# Mutating a nanobody against a muconolactone isomerase domain-containing protein

The target was a muconolactone isomerase domain-containing protein from Actinomycetota: MLFFVRFDVTQPATVPNADLVETWKREAEAAIGAIEAGAVKHLWKVAGQRVVLAVVDLPTPEDLDRALGGLPIIREMGSGVRTEAVPIYEYTTFAEDLMGGVHGP

The starting nanobody, numbered sequentially along its chain, was: EVQLVESGGGVVQPGGSLRLSCVASRITVGDAQMAWYRQTPGNQRDWLATIMMNGYKLYADSVKGRFTVSRDNAKNTVYLQMNSLRPEDTALYYCRDHHYGYWGQGTLVTVSS

Modelled complex:
């Protein structure tokens, strides 16, 4: 099941920039492992912003929650990280359904 | 600095089982994402399994259902339980911490008749 995920990182006022960078280094190591596992299909850093975009492939929404809860940046900077996730699927599947007379929103 | 010491490798017949251990020092395994990799000669290290700080586990498709990663925080140790071993599982097995990125020295697993 695919999810599009956006992470917005806000540095908490009580956290020095060096500590944020150290936390993000650990997050980057975790992300490498997740890419290799096939759980993260695409991962992008938004240039000039503390925003990361991902396409995640996990079996269920609860698996997504469990994986997100294990991420270093969420565990260490939780109040400073906003996560938005939406379920997605292939546009070609949607297009085929339209051609077959089945349609959602 | 950080030391990761793997053990439990050896020679085993196909279909057999082994449990690998990774004892860590100067890092708390419960506060780090920990992973297992393996390497055959002339190839890159292949990722096998990860245990996240919250206990969530991820596996490579090649080992899913056969291998189980776990940890014991009191012993500061990460385990890899390997079941239904196959000749293609023959490799040098490494533990890695995804906190600082250190590697262990590796433990050799040989699966042969």
């Amino acid at each position: 099941m695919l999810f599009f995920v956006r992470f917005d990182v806000t540095q908490p006022a009580t956290v020095p920039n060096a500590d944020l960078v150290e936390t993000w280094k650990r997050e980057a190591e975790a992300a490498i492992g997740a890419i290799e596992a096939g759980a993260v299909k695409h991962l992008w850093k938004v240039a000039g912003q503390r925003v990361v975009l991902a396409v995640v492939d996990l079996p269920t929404p609860e698996d997504l929650d469990r994986a997100l809860g294990g991420l270093p940046i969420i565990r260490e900077m939780g109040s400073g990280v906003r996560t938005e996730a939406v379920p997605i699927y292939e546009y070609t599947t949607f297009a085929e359904d339209l051609m077959g007379g089945v349609h959602g929103p | 600095e950080v030391q990761l010491v793997e053990s439990g490798g050896g020679v085993v017949q196909p279909g057999g089982s082994l449990r690998l251990s990774c004892v860590a020092s100067r890092i708390t395994v419960g506060d780090a994402q920990m992973a297992w990799y393996r390497q055959t000669p002339g190839n890159q290290r292949d990722w096998l399994a990860t245990i996240m700080m919250n206990g969530y586990k991820l596996y490579a498709d090649s080992v899913k259902g056969r291998f189980t990663v776990s940890r014991d925080n009191a012993k500061n140790t990460v385990y890899l339980q390997m079941n239904s071993l196959r000749p293609e599982d023959t490799a040098l097995y490494y533990c890695r911490d995804h906190h600082y990125g250190y590697w262990g020295q590796g433990t050799l697993v040989t699966v042969s008749s």

Every structure described here was predicted, and every binding outcome was inferred from those models rather than measured.

## CDR3 and CDR1 at the target's Glu29 and Ala30

The first candidate had alanine in place of Arg96, in the nanobody's CDR3, and scored about level with the starting design. Arginine had formed a salt bridge with the target's Glu29, whereas alanine made no consistent contact. The bridge apparently added little, as can happen when pairing two charges barely repays the cost of taking them out of water. The starting design remained the parent sequence, the best so far and the basis for comparison.

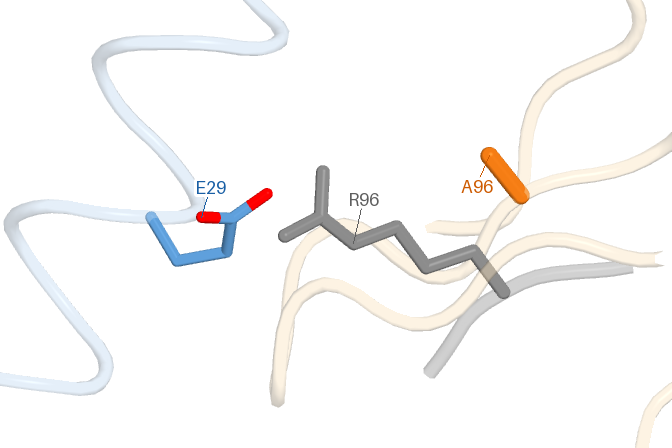
Alanine (orange) in place of the nanobody's Arg96 (gray), with the target's Glu29 in blue. Dashes in these pictures mark polar contacts in a single prediction; some don't hold up in repeat predictions, and the text doesn't count them.

Lysine in place of His98, also in CDR3, scored below the parent sequence. Histidine had rested against the target's Glu29, hydrogen bonding to its side chain and backbone. With lysine, the nanobody could not be placed reliably on the target, suggesting that a positive charge alone could not replace those interactions.

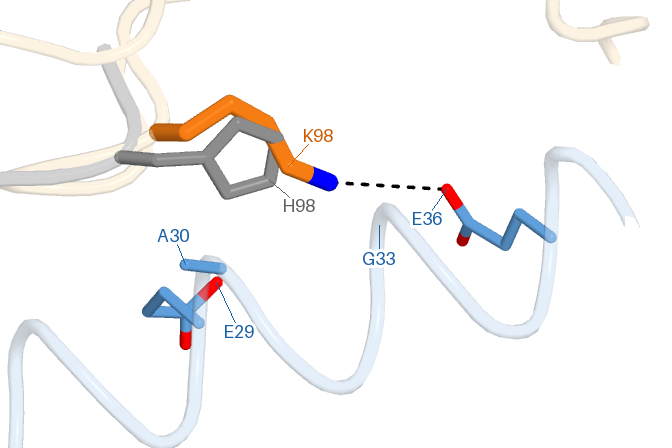
Lysine in place of His98, with the target's Glu29, Ala30, Gly33 and Glu36.

The calculation disfavored histidine in place of Gly101 in CDR3. Glycine had only grazed the target's Glu29, and the mutant's binding position was uncertain. The loop may have needed glycine's small size or backbone freedom, but the contacts did not settle this.

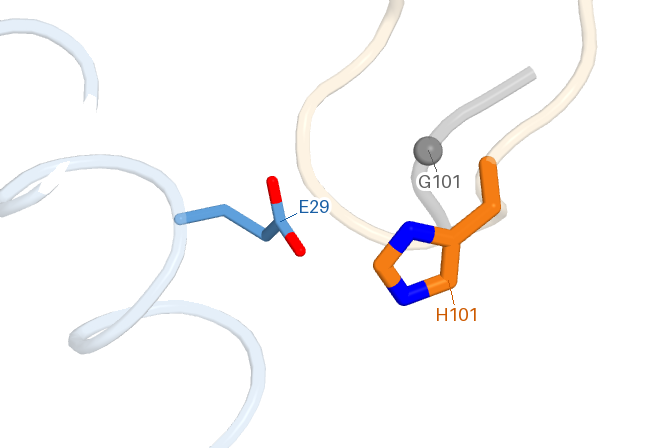
Histidine in place of Gly101, with the target's Glu29.

In CDR1, tyrosine in place of Gln33 made a poorer predicted binder. Glutamine had lain against Ala30 on a target helix, while tyrosine yielded no dependable model of the complex. A large, rigid ring was perhaps difficult to accommodate so near the helix.

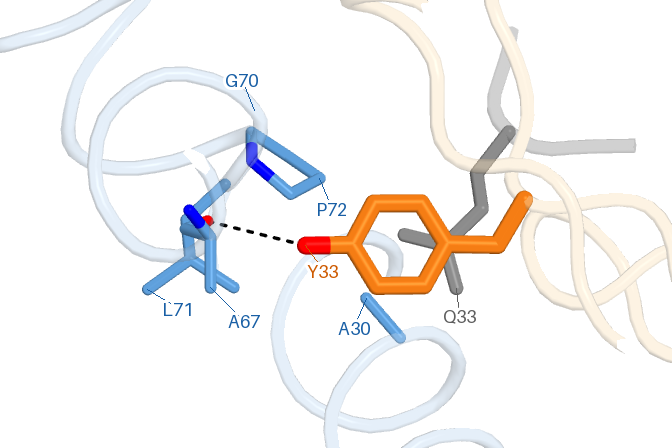
Tyrosine in place of Gln33, with the target's Ala30, Ala67, Gly70, Leu71 and Pro72.

## CDR2 at the target's Ala67 and Gly70

Threonine in place of Met52, in CDR2, was neither favored nor disfavored. Methionine had reached the target's Ala67 and Gly70, and the shorter threonine kept no regular contact, so that packing seemed dispensable. The mutation was not carried forward.

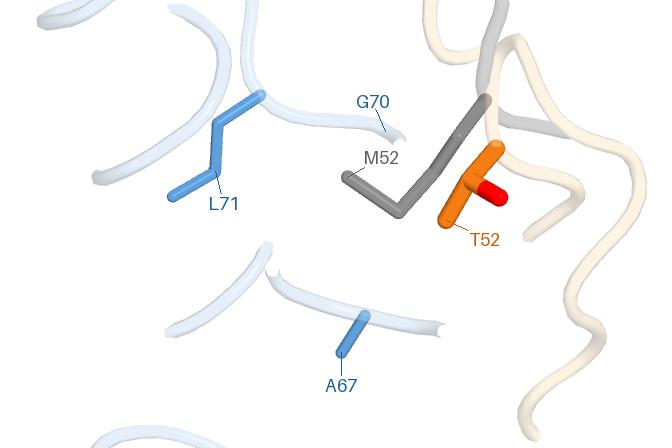
Threonine in place of Met52, with the target's Ala67, Gly70 and Leu71.

A candidate with serine in place of Met52 scored below the parent sequence. Methionine's packing gave way to a complex with no well-defined arrangement. Since threonine had been tolerated, losing touch with the target's Ala67 and Gly70 was unlikely to be the whole cause. The position may have needed some nonpolar bulk, which threonine's methyl group supplied and serine lacked.

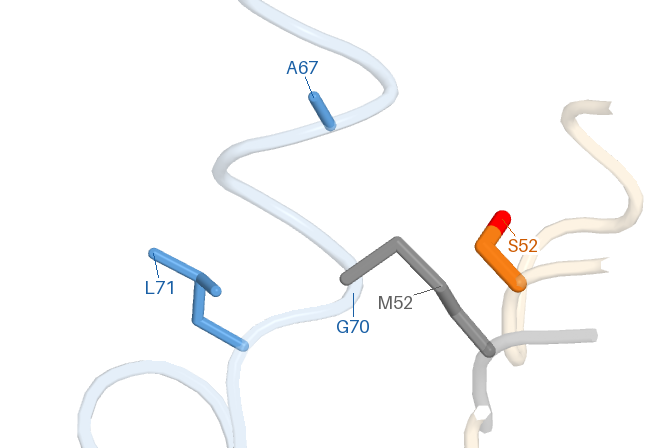
Serine in place of Met52, with the target's Ala67, Gly70 and Leu71.

## The target helix from Glu29 to Glu36

With arginine in place of His98, the nanobody scored about the same as the parent sequence. Arginine kept the packing and backbone hydrogen bond to the target's Glu29, touched its Ile32, and formed salt bridges with its Glu29 and Glu36. Meanwhile, the nanobody's framework residue Trp47 lost contact with Glu36. A flat, hydrogen-donating group may have mimicked histidine better than lysine did, but the new bridges brought no net gain, and histidine stayed.

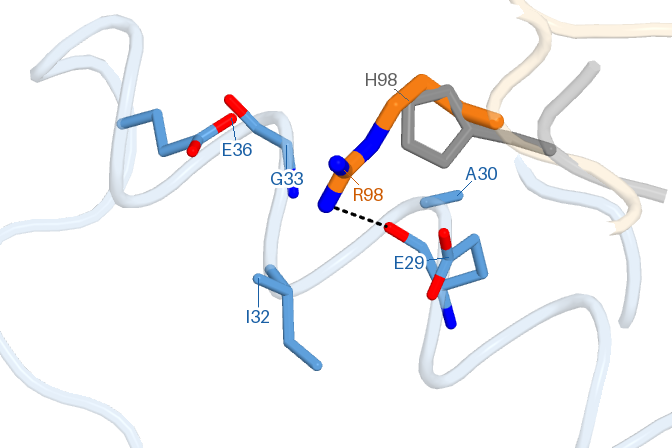
Arginine in place of His98, with the target's Glu29, Ile32 and Glu36.

Asparagine in place of Arg96 was disfavored by the calculation. The mutation removed the side chain that had bridged to the target's Glu29, and no trustworthy binding geometry emerged. Alanine had given up the same bridge without penalty, so the contacts did not explain this result. Asparagine itself possibly disturbed the base of CDR3.

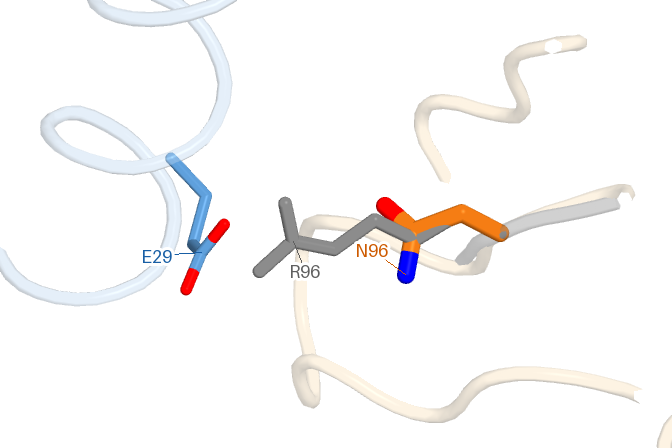
Asparagine in place of Arg96, superimposed on the earlier design's pose, with the target's Glu29.

Methionine in place of Gln33 scored far above the parent sequence. Where glutamine had touched the target's Ala30, methionine lay over its Gly33 and Ala34, about a helical turn farther along. Such small residues left a shallow, nonpolar surface, which probably suited a flexible, hydrophobic chain better than a polar amide or a bulky tyrosine. The gain came despite losses in CDR2, where Met53 left the target's Arg75 and Asn54 gave up a hydrogen bond to the backbone of the target's Arg66. This candidate became the parent sequence.

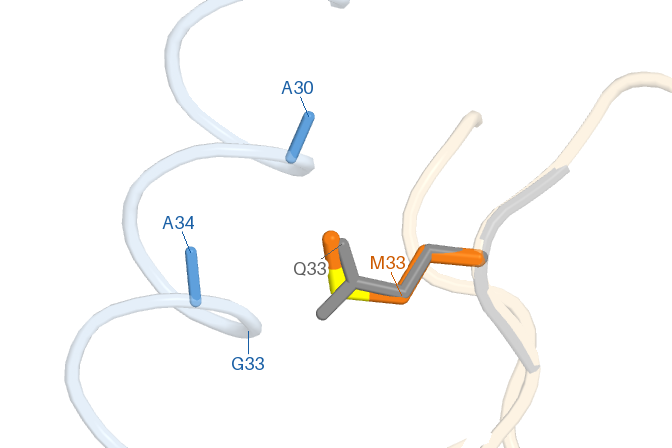
Methionine in place of Gln33, with the old nanobody superimposed on the new pose and the target's Ala30, Gly33 and Ala34 shown.

On that background, asparagine in place of His98 produced a far poorer predicted binder. Histidine had hydrogen bonded to the target's Glu29, nestled against its Glu29 and Gly33, and shared a backbone-to-backbone hydrogen bond with its Ala30. Asparagine left the nanobody's placement unresolved. Although it could also donate hydrogen bonds, it may have lacked the reach and broad, flat surface that histidine and arginine offered.

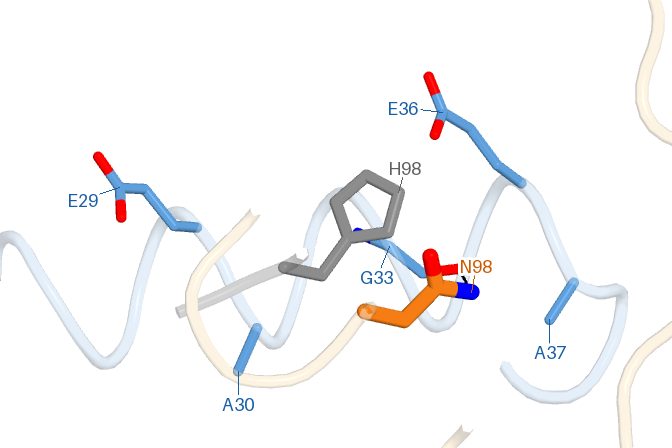
Asparagine in place of His98, with the target's Glu29, Ala30 and Gly33.

## CDR1 and CDR3 around the target's Arg75

The candidate carrying lysine in place of Asp31, in CDR1, scored below the parent sequence. Aspartate had sat against the target's Arg75 in a salt bridge, whereas lysine found no lasting partner, plausibly because like charges repelled. Neighboring contacts shifted too. The nanobody's Met33 traded the target's Ala34 for Ala30, its Met53 traded the target's Gly70 for Pro72, its Met52 picked up Gly70, and its Asn54 left the target's Arg66.

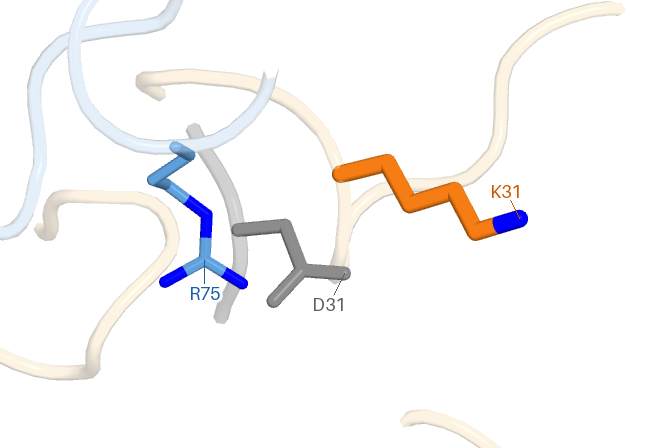
Lysine in place of Asp31, with the target's Arg75.

In CDR3, tyrosine in place of His99 gave a better predicted binder. Tyrosine preserved histidine's packing against the target's Arg26 and Pro72 and added a hydrogen bond to its Glu76. The longer aromatic side chain apparently covered the same surface while bringing a hydroxyl within reach of the carboxylate. Tyr99 joined Met33 in the parent sequence.

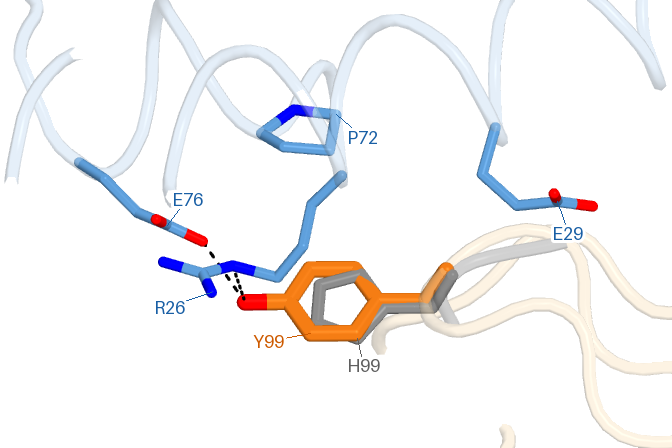
Tyrosine in place of His99, with the target's Arg26, Pro72 and Glu76.

Phenylalanine in place of Tyr99 scored far below the new parent sequence. Without the hydroxyl, the ring still met the target's Arg26 but lost its Pro72 and Glu76 contacts, and the nanobody's Asp31 let go of the target's Arg75. New packing by the nanobody's Met33, Met52 and Met53 on the target's Ala30, Gly70 and Pro72, respectively, did not compensate. Because histidine had also reached Pro72, a polar group on the ring may have helped to seat this side of the interface.

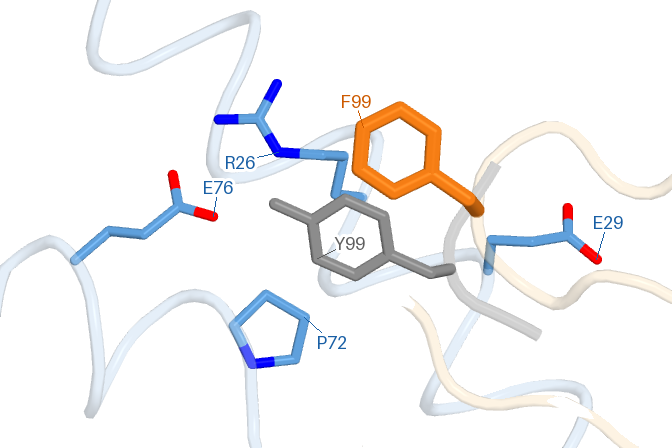
Phenylalanine in place of Tyr99, with the target's Arg26, Pro72 and Glu76.

With asparagine in place of Asp97, in CDR3, the nanobody was a poorer predicted binder. Both residues merely brushed the target's Glu29, so direct contact offered no explanation. Elsewhere, the nanobody's Asp31 lost its packing and salt bridge with the target's Arg75, although its Met33, Asn54 and Tyr99 gained contacts with the target's Ala30, Asp63 and Arg75, respectively. Asp97 may have acted indirectly, by supporting the shape of the loops.

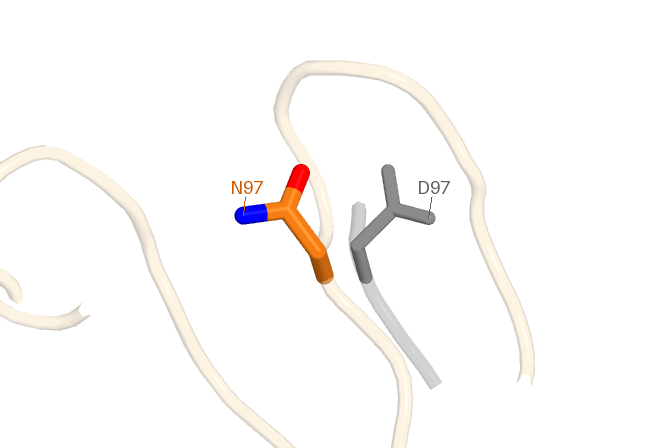
Asparagine in place of Asp97, with no target residue near enough to be drawn.

## CDR2 at the target's Arg66 and CDR3 at its Arg26

Leucine in place of Asn54, in CDR2, scored roughly even with the parent sequence. Leucine kept asparagine's contact with the target's Arg66 and extended to its Gly69, while the nanobody's Met53 and Tyr56 gained packing on the target's Leu71 and Asp63, respectively. Extra contact alone was apparently not enough, and the mutation was not retained.

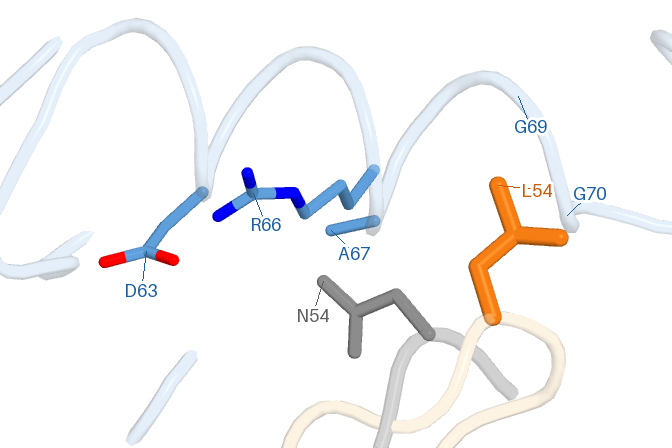
Leucine in place of Asn54, with the target's Asp63, Arg66 and Gly69.

Tryptophan in place of Asn54 was favored by the calculation. Asparagine had touched only the target's Arg66, but tryptophan spread across the target's Leu58, Asp63, Arg66 and Ala67 and hydrogen bonded to Asp63. The indole probably suited this site because it combined a ring wide enough to span strand and helix with an NH donor, neither of which leucine had. The nanobody's Tyr99 also gained contact with the target's Arg75. Trp54 was added to the parent sequence.

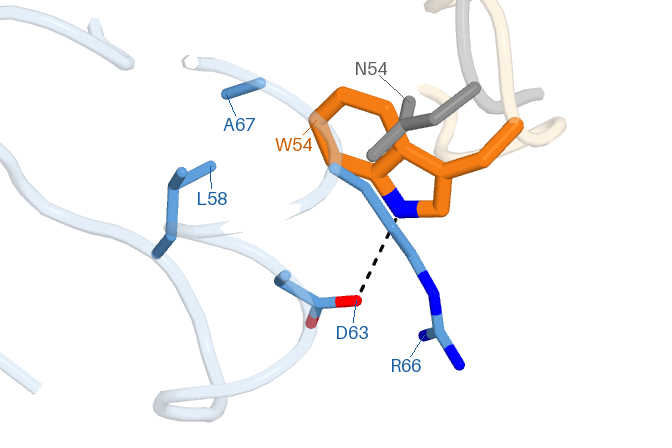
Tryptophan in place of Asn54, with the target's Leu58, Asp63, Arg66 and Ala67.

Serine in place of Tyr99 scored below this parent sequence. Tyrosine had leaned on the target's Arg26, Pro72 and Arg75 and hydrogen bonded to its Glu76, while serine scarcely reached the target's Arg26 and Glu29. Taken with the phenylalanine result, this suggested that the hydroxyl was useful when a ring carried it far enough and supplied packing along the way.

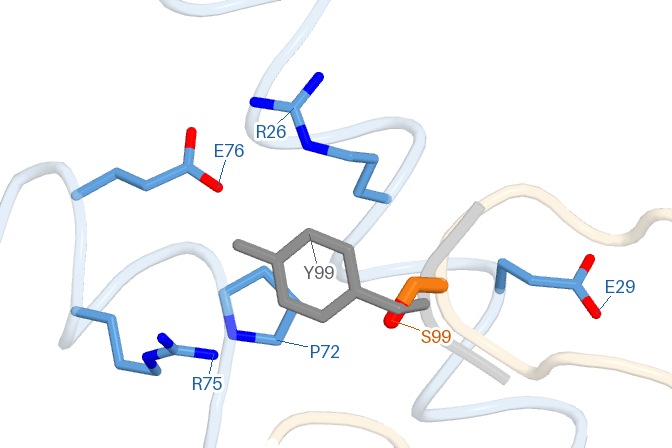
Serine in place of Tyr99, with the target's Arg26, Glu29, Pro72, Arg75 and Glu76.

## The interface as a whole

The best design combined methionine in place of Gln33, tryptophan in place of Asn54 and tyrosine in place of His99. It scored far above the starting nanobody, and its interface was predicted with confidence.

Its sequence was: EVQLVESGGGVVQPGGSLRLSCVASRITVGDAMMAWYRQTPGNQRDWLATIMMWGYKLYADSVKGRFTVSRDNAKNTVYLQMNSLRPEDTALYYCRDHYYGYWGQGTLVTVSS

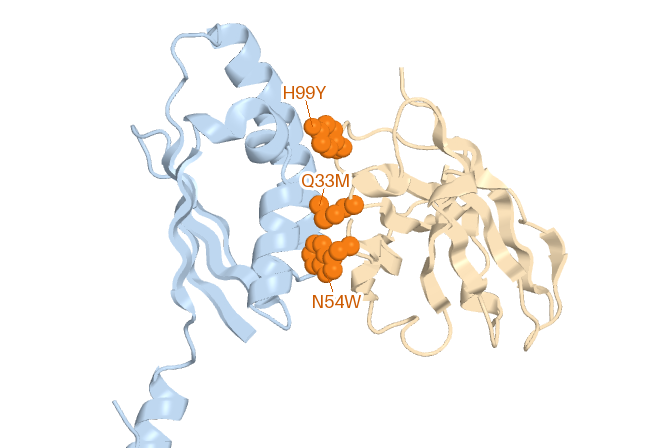
The final complex, with the target in pale blue, the nanobody in pale orange and the side chains that differ from the start as orange spheres.

The predictions favored a flexible, nonpolar side chain at nanobody position 33, over the target's Ala30 and Ala34. At positions 54 and 99, they favored aromatic residues that could both pack and donate a hydrogen bond: tryptophan toward the target's Asp63 and tyrosine toward its Glu76. They also preferred aspartate to lysine at position 31, opposite the target's Arg75, and histidine at position 98, beside its Glu29, with arginine an equal alternative in the starting design. The framework's Tyr37 and Trp47 met the target around Glu36 and Ala37, though no mutation tested their importance.

The choices to avoid, by the same predictions, were tyrosine at nanobody position 33, lysine or asparagine at 98, and the loss of either ring or hydroxyl at 99. Positions 52 and 96 could give up their starting contacts, yet serine at the former and asparagine at the latter were disfavored. The calculation also favored keeping the nanobody's Asp97 and Gly101 over the replacements tried, even though both hardly touched the target.